User: How can a small helical binder grip a greasy helix, rich in methionine and leucine, next to a loop with exposed backbone groups? The target is a Staphylococcus recombinase family protein.

Target sequence: MAKIGYARVSTKEQNLSSQIEYLKSQGVQESLIFTDKGVSGTISPYERNGFKKLLQKARGGDVLVVYKLDRISRKYDDVQKVIRGLQDEGLSFEIGGLPNINTGNELMDKAMTDMLLSLLGY

Starting binder: HPSLKQVFKDLLDMFFDALDEYAKQNGKDLDDLMKDPKAKKYEAQLKKIIDNITDDNDPIKEFNKFYKVQKKFFRRIQKLAAQ

Predicted complex (target, then binder):
Amino acid sequence: MAKIGYARVSTKEQNLSSQIEYLKSQGVQESLIFTDKGVSGTISPYERNGFKKLLQKARGGDVLVVYKLDRISRKYDDVQKVIRGLQDEGLSFEIGGLPNINTGNELMDKAMTDMLLSLLGY
Amino acid sequence: HPSLKQVFKDLLDMFFDALDEYAKQNGKDLDDLMKDPKAKKYEAQLKKIIDNITDDNDPIKEFNKFYKVQKKFFRRIQKLAAQ
């Protein structure tokens, strides 16, 4: 089990270093931090070079750590696809500002994650 | 948009659906497990959180309260289902 980190900034954002420091503070090794610079949050995560490398590295039992949900995407459909796809591969998530859903049971974790994601669309 | 209270009522329904599926996977009937006084107490706590919700409340803060009780409730159901 490893913590893997993802950080992303658009061309106008200048906080990549802060996101990397946040990820390290959460226990992510620097060699397991993947980044996308100058990439809009509206671009599909699956089309981003840094996120693709993350997907190639991620394994079941790993924990994806991000600073905030919008580092994954500004589109809730994309957030849902990524979260559900990685949960199906056995990953869990730690997202800044949100509760960390971990009951130790896959069925309940998926259900509670779906509940949280529905609130984000409110 | 539905009210925030109605959204949380729907979340409670989703949670009970998940508890029901968990119980079935373990060869149990959730209605029988819900006879337990602690399980009834957790259900009442979730309903109390919902009753206190207004549209002025922060959805994430209310979910944090809700989730803490959900975790205890699920842990109790797991223990009952393992008997």

Advisor: The helix offers nonpolar packing, and the loop offers hydrogen bonds. Binder helices 1 and 4 face this site, which spans target residues 97 to 122; all lower numbers here belong to the binder. Every structure and binding effect is a model's prediction, untested by experiment. Each variant is compared with the reference, the best design so far.

User: Might Val7 to Phe, Phe15 to Leu and Phe74 to Tyr weaken binding?

Advisor: Yes, far poorer binding is expected, with no reliable pose. In the starting design, Val7 meets target Tyr122, Phe15 covers Met108, Met112 and Met115, and Phe74 meets Thr103, Asn105 and Met108. Any of these patches could be disturbed.

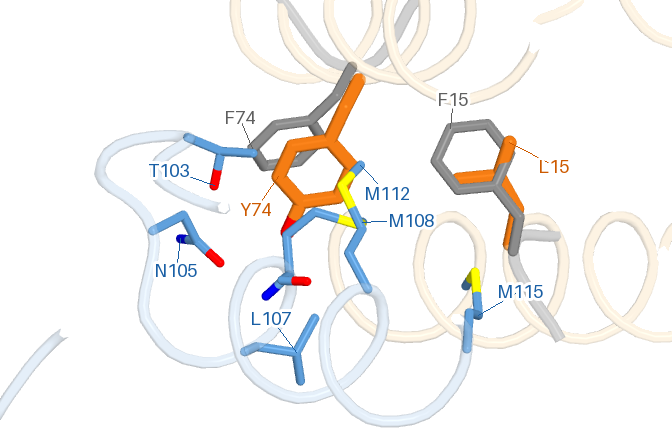
Phe74 to Tyr and Phe15 to Leu, overlaid on the earlier pose near target Thr103, Met108 and Met115, with old side chains gray, new ones orange and target residues blue. Dashes in these pictures mark polar contacts in a single prediction; the description keeps to bonds found in a majority of the models.

User: Does a variant with Leu4 to Trp, Val7 to Lys and Leu11 to Ile outperform the reference?

Advisor: No, it is predicted to underperform. Positions 4 and 7 leave target Tyr122 for Leu119, which Ile11 also reaches. Pro2 and position 4 lose their backbone hydrogen bonds to Tyr122, suggesting a loosened anchor.

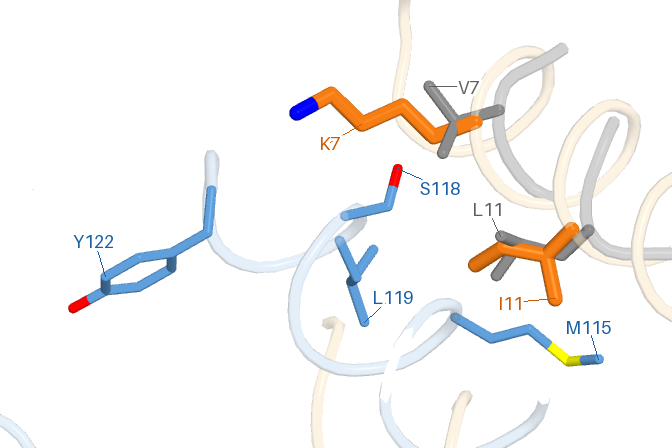
Leu11 to Ile and Val7 to Lys beside target Met115, Leu119 and Tyr122.

User: Leu4 to Phe with Gln70 to Ser would impair recognition. True?

Advisor: True, according to the prediction. Phe4 only grazes target Tyr122 and loses the backbone bond, while the short Ser70 hardly reaches Met112. A new hydrogen bond from Lys71 to the Asn102 backbone apparently cannot compensate.

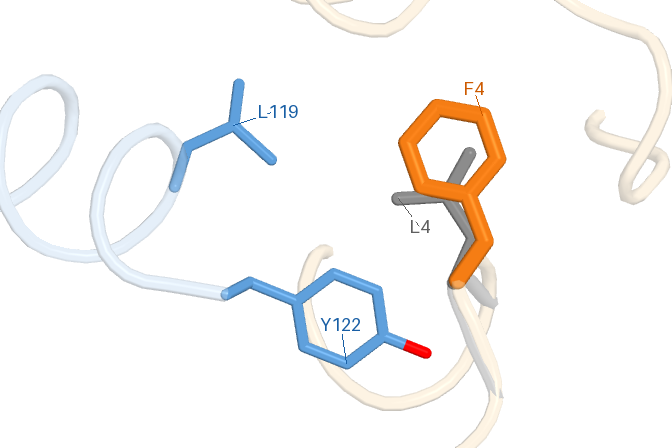
Leu4 to Phe beside target Leu119 and Tyr122.

User: Might Leu4 to Met with Tyr22 to Glu bind more poorly?

Advisor: Yes, much weaker binding is predicted, and no dependable pose emerges. Leu4 and Tyr22 normally hold opposite ends of the site, at target Tyr122 and Asn105, so either replacement could matter.

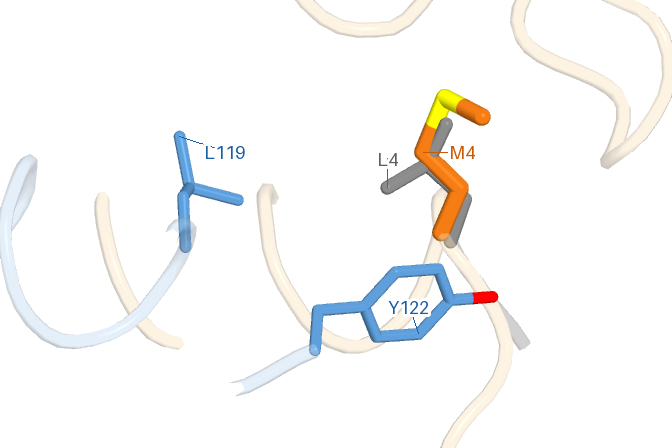
Leu4 to Met, overlaid on the earlier pose near target Leu119 and Tyr122.

User: Do Leu11 to Glu, Ala18 to Met and Tyr22 to Thr beat the reference?

Advisor: No, predicted binding falls far behind, again without a trustworthy pose. Glu11 may place charge against target Met115, Met18 may crowd Met108, and Thr22 lacks the ring that meets Asn105.

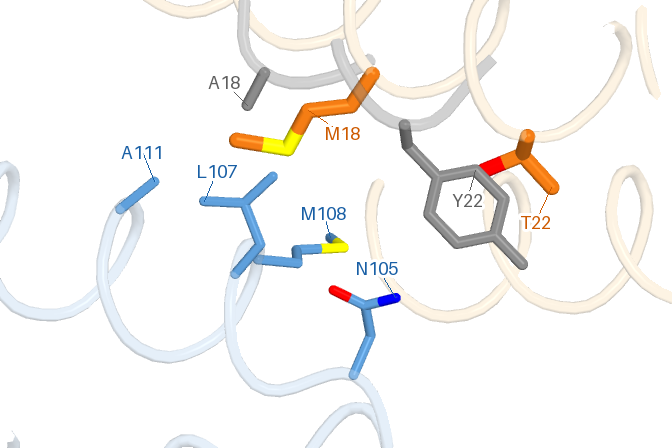
Ala18 to Met and Tyr22 to Thr near target Asn105, Leu107 and Met108.

User: Pro59 to Lys with Gln70 to Met would hurt recognition. True?

Advisor: Not true; it should improve, and this becomes the reference. Lys59 keeps proline's packing on target Leu119 and adds hydrogen bonds to the backbone of Leu119, Leu120 and Tyr122. Lysine's amine suits the free carbonyls at a helix end. Met70 extends its position's packing from Met112 to Met115, and Lys71 bonds to the Asn102 backbone. Either mutation could supply the gain.

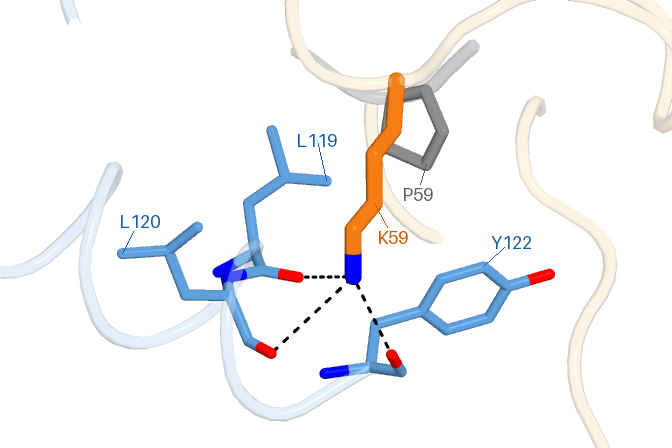
Pro59 to Lys beside target Leu119, Leu120 and Tyr122.

User: Might Phe74 to Tyr with Gln78 to Ser weaken binding?

Advisor: No, binding should be similar, so the reference stays. Tyr74 preserves the packing on target Thr103, Asn105 and Met108, and Ser78 gives up only a glancing contact with Asn105. This suggests that the first variant suffers mainly from its other mutations.

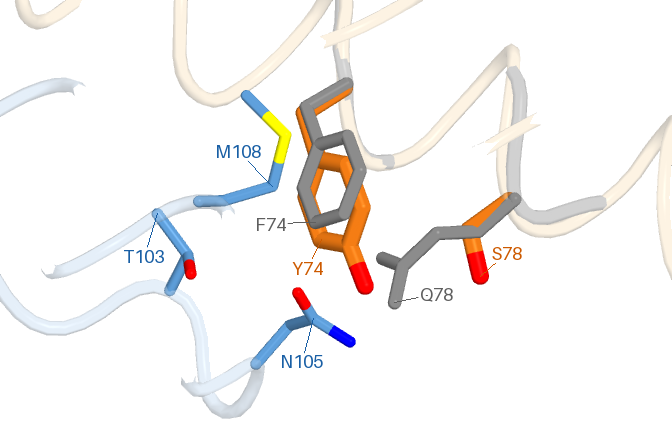
Phe74 to Tyr and Gln78 to Ser near target Thr103, Asn105 and Met108.

User: Does Phe15 to Val with Glu21 to Leu outperform the reference?

Advisor: No, it is expected to bind less well. Val15 keeps target Met115 but loses Met108 and Met112, while Leu21 meets Leu107 just as glutamate does. The missing ring is the likelier cause.

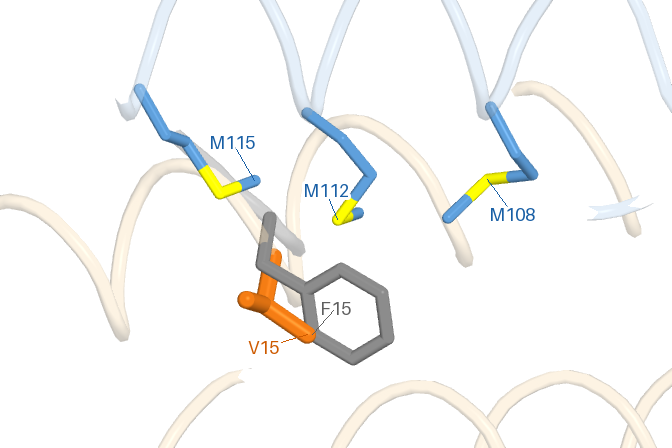
Phe15 to Val facing target Met108, Met112 and Met115.

User: Asn64 to Lys with Tyr67 to His would impair recognition. True?

Advisor: Not true; predicted recognition improves, and both mutations carry forward. Lys64 packs against target Pro99, which asparagine only brushes. His67 retains Pro99, Ile101 and Met112 but loses tyrosine's bonds to the Asn100 and Asn102 backbone. Some methionine packing also disappears elsewhere, so the contacts do not fully explain the gain.

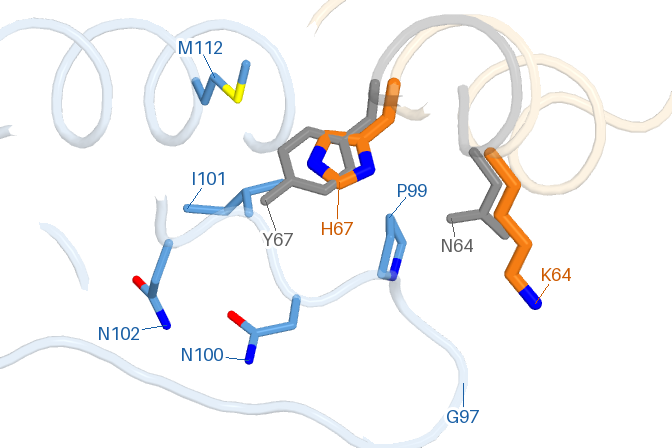
Tyr67 to His and Asn64 to Lys beside target Pro99, Asn100 and Ile101.

User: Might Leu19 to Lys with Phe63 to Gln bind more poorly?

Advisor: Yes, far more poorly in the prediction, with no convincing pose. In the reference, Leu19 touches target Met108, and Phe63 sits among Pro99, Ile101, Leu116 and Leu119. Polar replacements probably shed water here without finding partners.

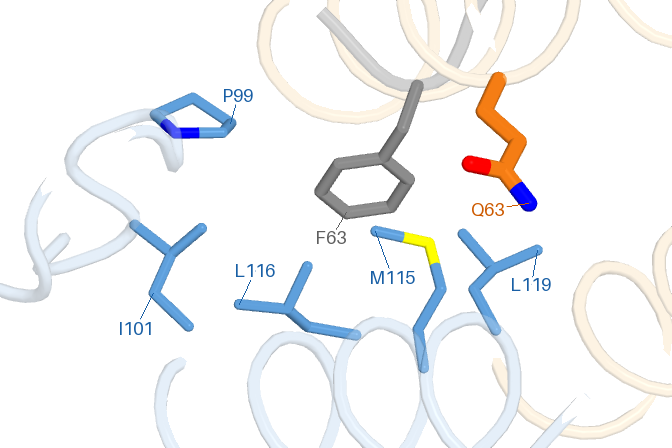
Phe63 to Gln near target Pro99, Leu116 and Leu119.

User: Do Met14 to Gln, Asp31 to Asn and Arg75 to Phe outdo the reference?

Advisor: Yes, they are predicted to, making a new reference. Phe75 packs on target Thr103, where arginine has no lasting contact. Gln14 keeps Met115 but leaves Asp114, and position 31, in helix 2, stays off the interface. Lys64 gains a hydrogen bond to the Gly97 backbone, and Lys71 to that of Asn100 and Asn102. A firmer hold on the loop may explain the result, though no single mutation can be credited.

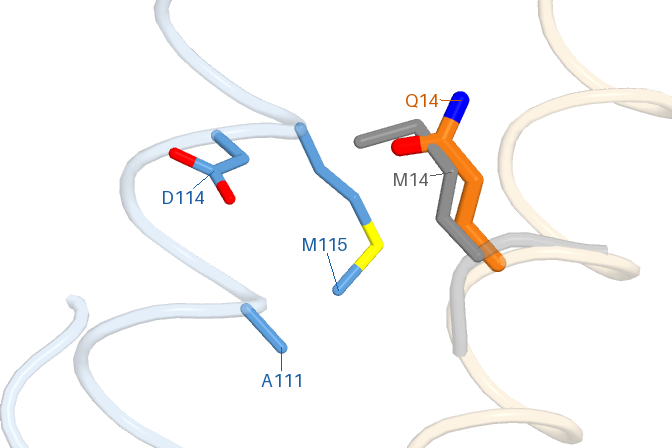
Met14 to Gln beside target Ala111, Asp114 and Met115.

User: Ser3 to Pro with Phe63 to Tyr would impair recognition. True?

Advisor: Not true; it should hold steady, leaving the reference unchanged. Position 3 still only skims target Tyr122. Tyr63 keeps Pro99, Leu116 and Leu119, suggesting that a hydroxyl is tolerable while the ring remains.

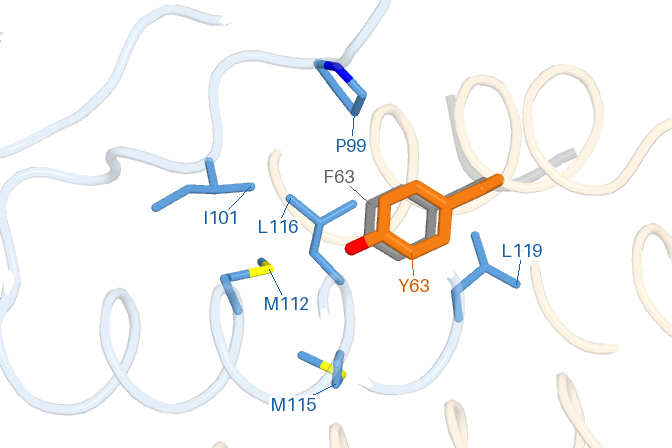
Phe63 to Tyr among target Pro99, Leu116 and Leu119.

User: Might Glu21 to Trp with Met70 to Phe weaken binding?

Advisor: Yes, a large loss is expected. Trp21 loses target Leu107, and Phe70 trades Met115 for Met108. Gln14 and Phe15 lose their methionine contacts too, so the added bulk may displace helix 1.

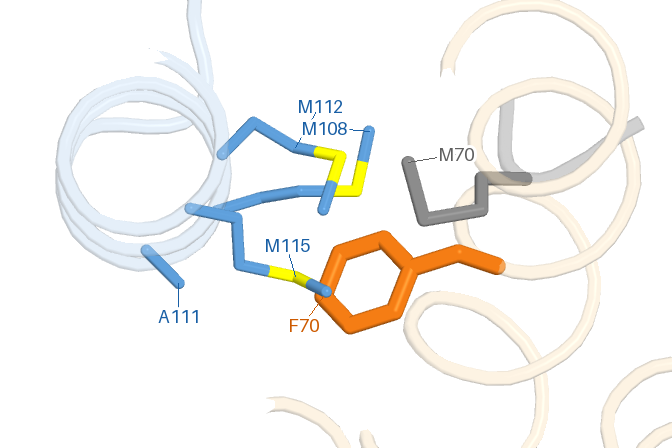
Met70 to Phe facing target Met108, Met112 and Met115.

User: Does Phe15 to Ile with Tyr22 to Gln outperform the reference?

Advisor: No, its predicted binding is far worse. Ile15, like valine, retains only target Met115, and Gln22 moves from Asn105 to Leu107. Ala18 also loses Met108. Both missing rings may help seat helix 1.

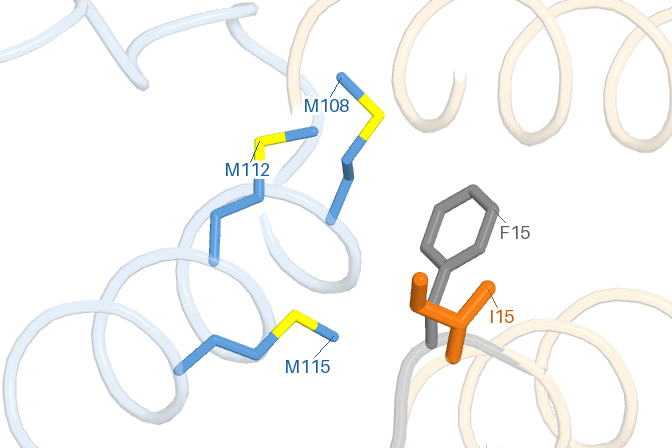
Phe15 to Ile facing target Met108, Met112 and Met115.

User: Glu21 to Met with Gln25 to Lys would hurt recognition. True?

Advisor: Not true; little change is predicted, and neither mutation is kept. Met21 preserves packing on target Leu107, and Lys25 turns a faint touch there into a fuller one. Extra contact at this rim seems to add little.

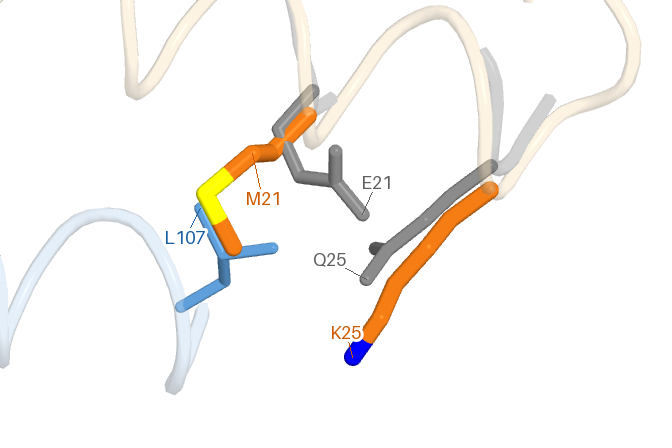
Glu21 to Met and Gln25 to Lys beside target Leu107.

User: Might Leu11 to Tyr with Phe74 to Glu bind more poorly?

Advisor: Yes, much poorer binding is expected. Tyr11 adds hydrogen bonds to target Ser118 and the backbone of Met115 and Leu119, and Glu74 bonds to Thr103. However, Glu74 loses Asn105, Gln14 and Phe15 lose Met115, and Lys71 loses its Asn100 bond. The new bonds probably cannot repay disrupted packing and a charge beside Met108.

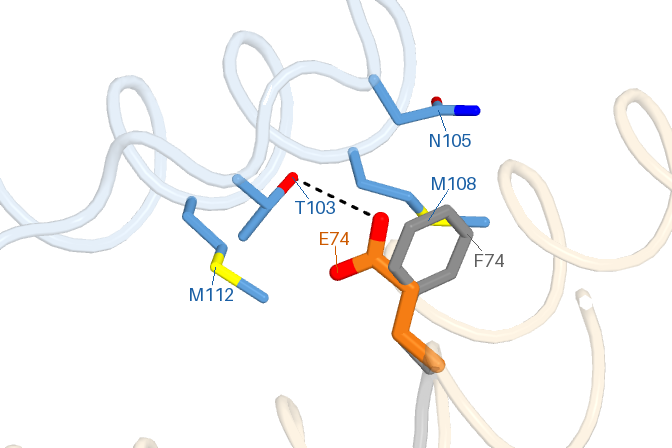
Phe74 to Glu near target Thr103, Asn105 and Met108.

User: Which design comes out best?

Advisor: The one combining Met14 to Gln, Asp31 to Asn, Pro59 to Lys, Asn64 to Lys, Tyr67 to His, Gln70 to Met and Arg75 to Phe. It is predicted to bind far better than the starting design, with a confidently modelled interface.

Final binder: HPSLKQVFKDLLDQFFDALDEYAKQNGKDLNDLMKDPKAKKYEAQLKKIIDNITDDNDKIKEFKKFHKVMKKFFFRIQKLAAQ

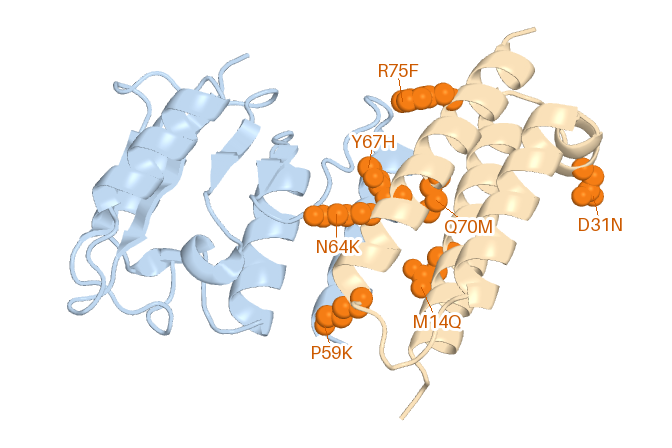
The final complex, with the target pale blue, the binder pale orange and side chains differing from the start as orange spheres.

User: What does this target want from a binder?

Advisor: The predictions favor a nonpolar center: Leu11, Phe15 and a flexible Met70 against the target's methionines, with phenylalanine or tyrosine at 63 and 74. Leu4 at target Tyr122 and Tyr22 at Asn105 appear to secure the ends. Around that center, they favor Lys59, Lys64 and Lys71 reaching exposed backbone, with His67 and Phe75 along the loop.

They disfavor shrinking Phe15, replacing Leu4 or Tyr22, adding bulk at 11 or 70, and putting charged or small polar groups on the greasy face. Because the mutations come in groups, these preferences remain inferences.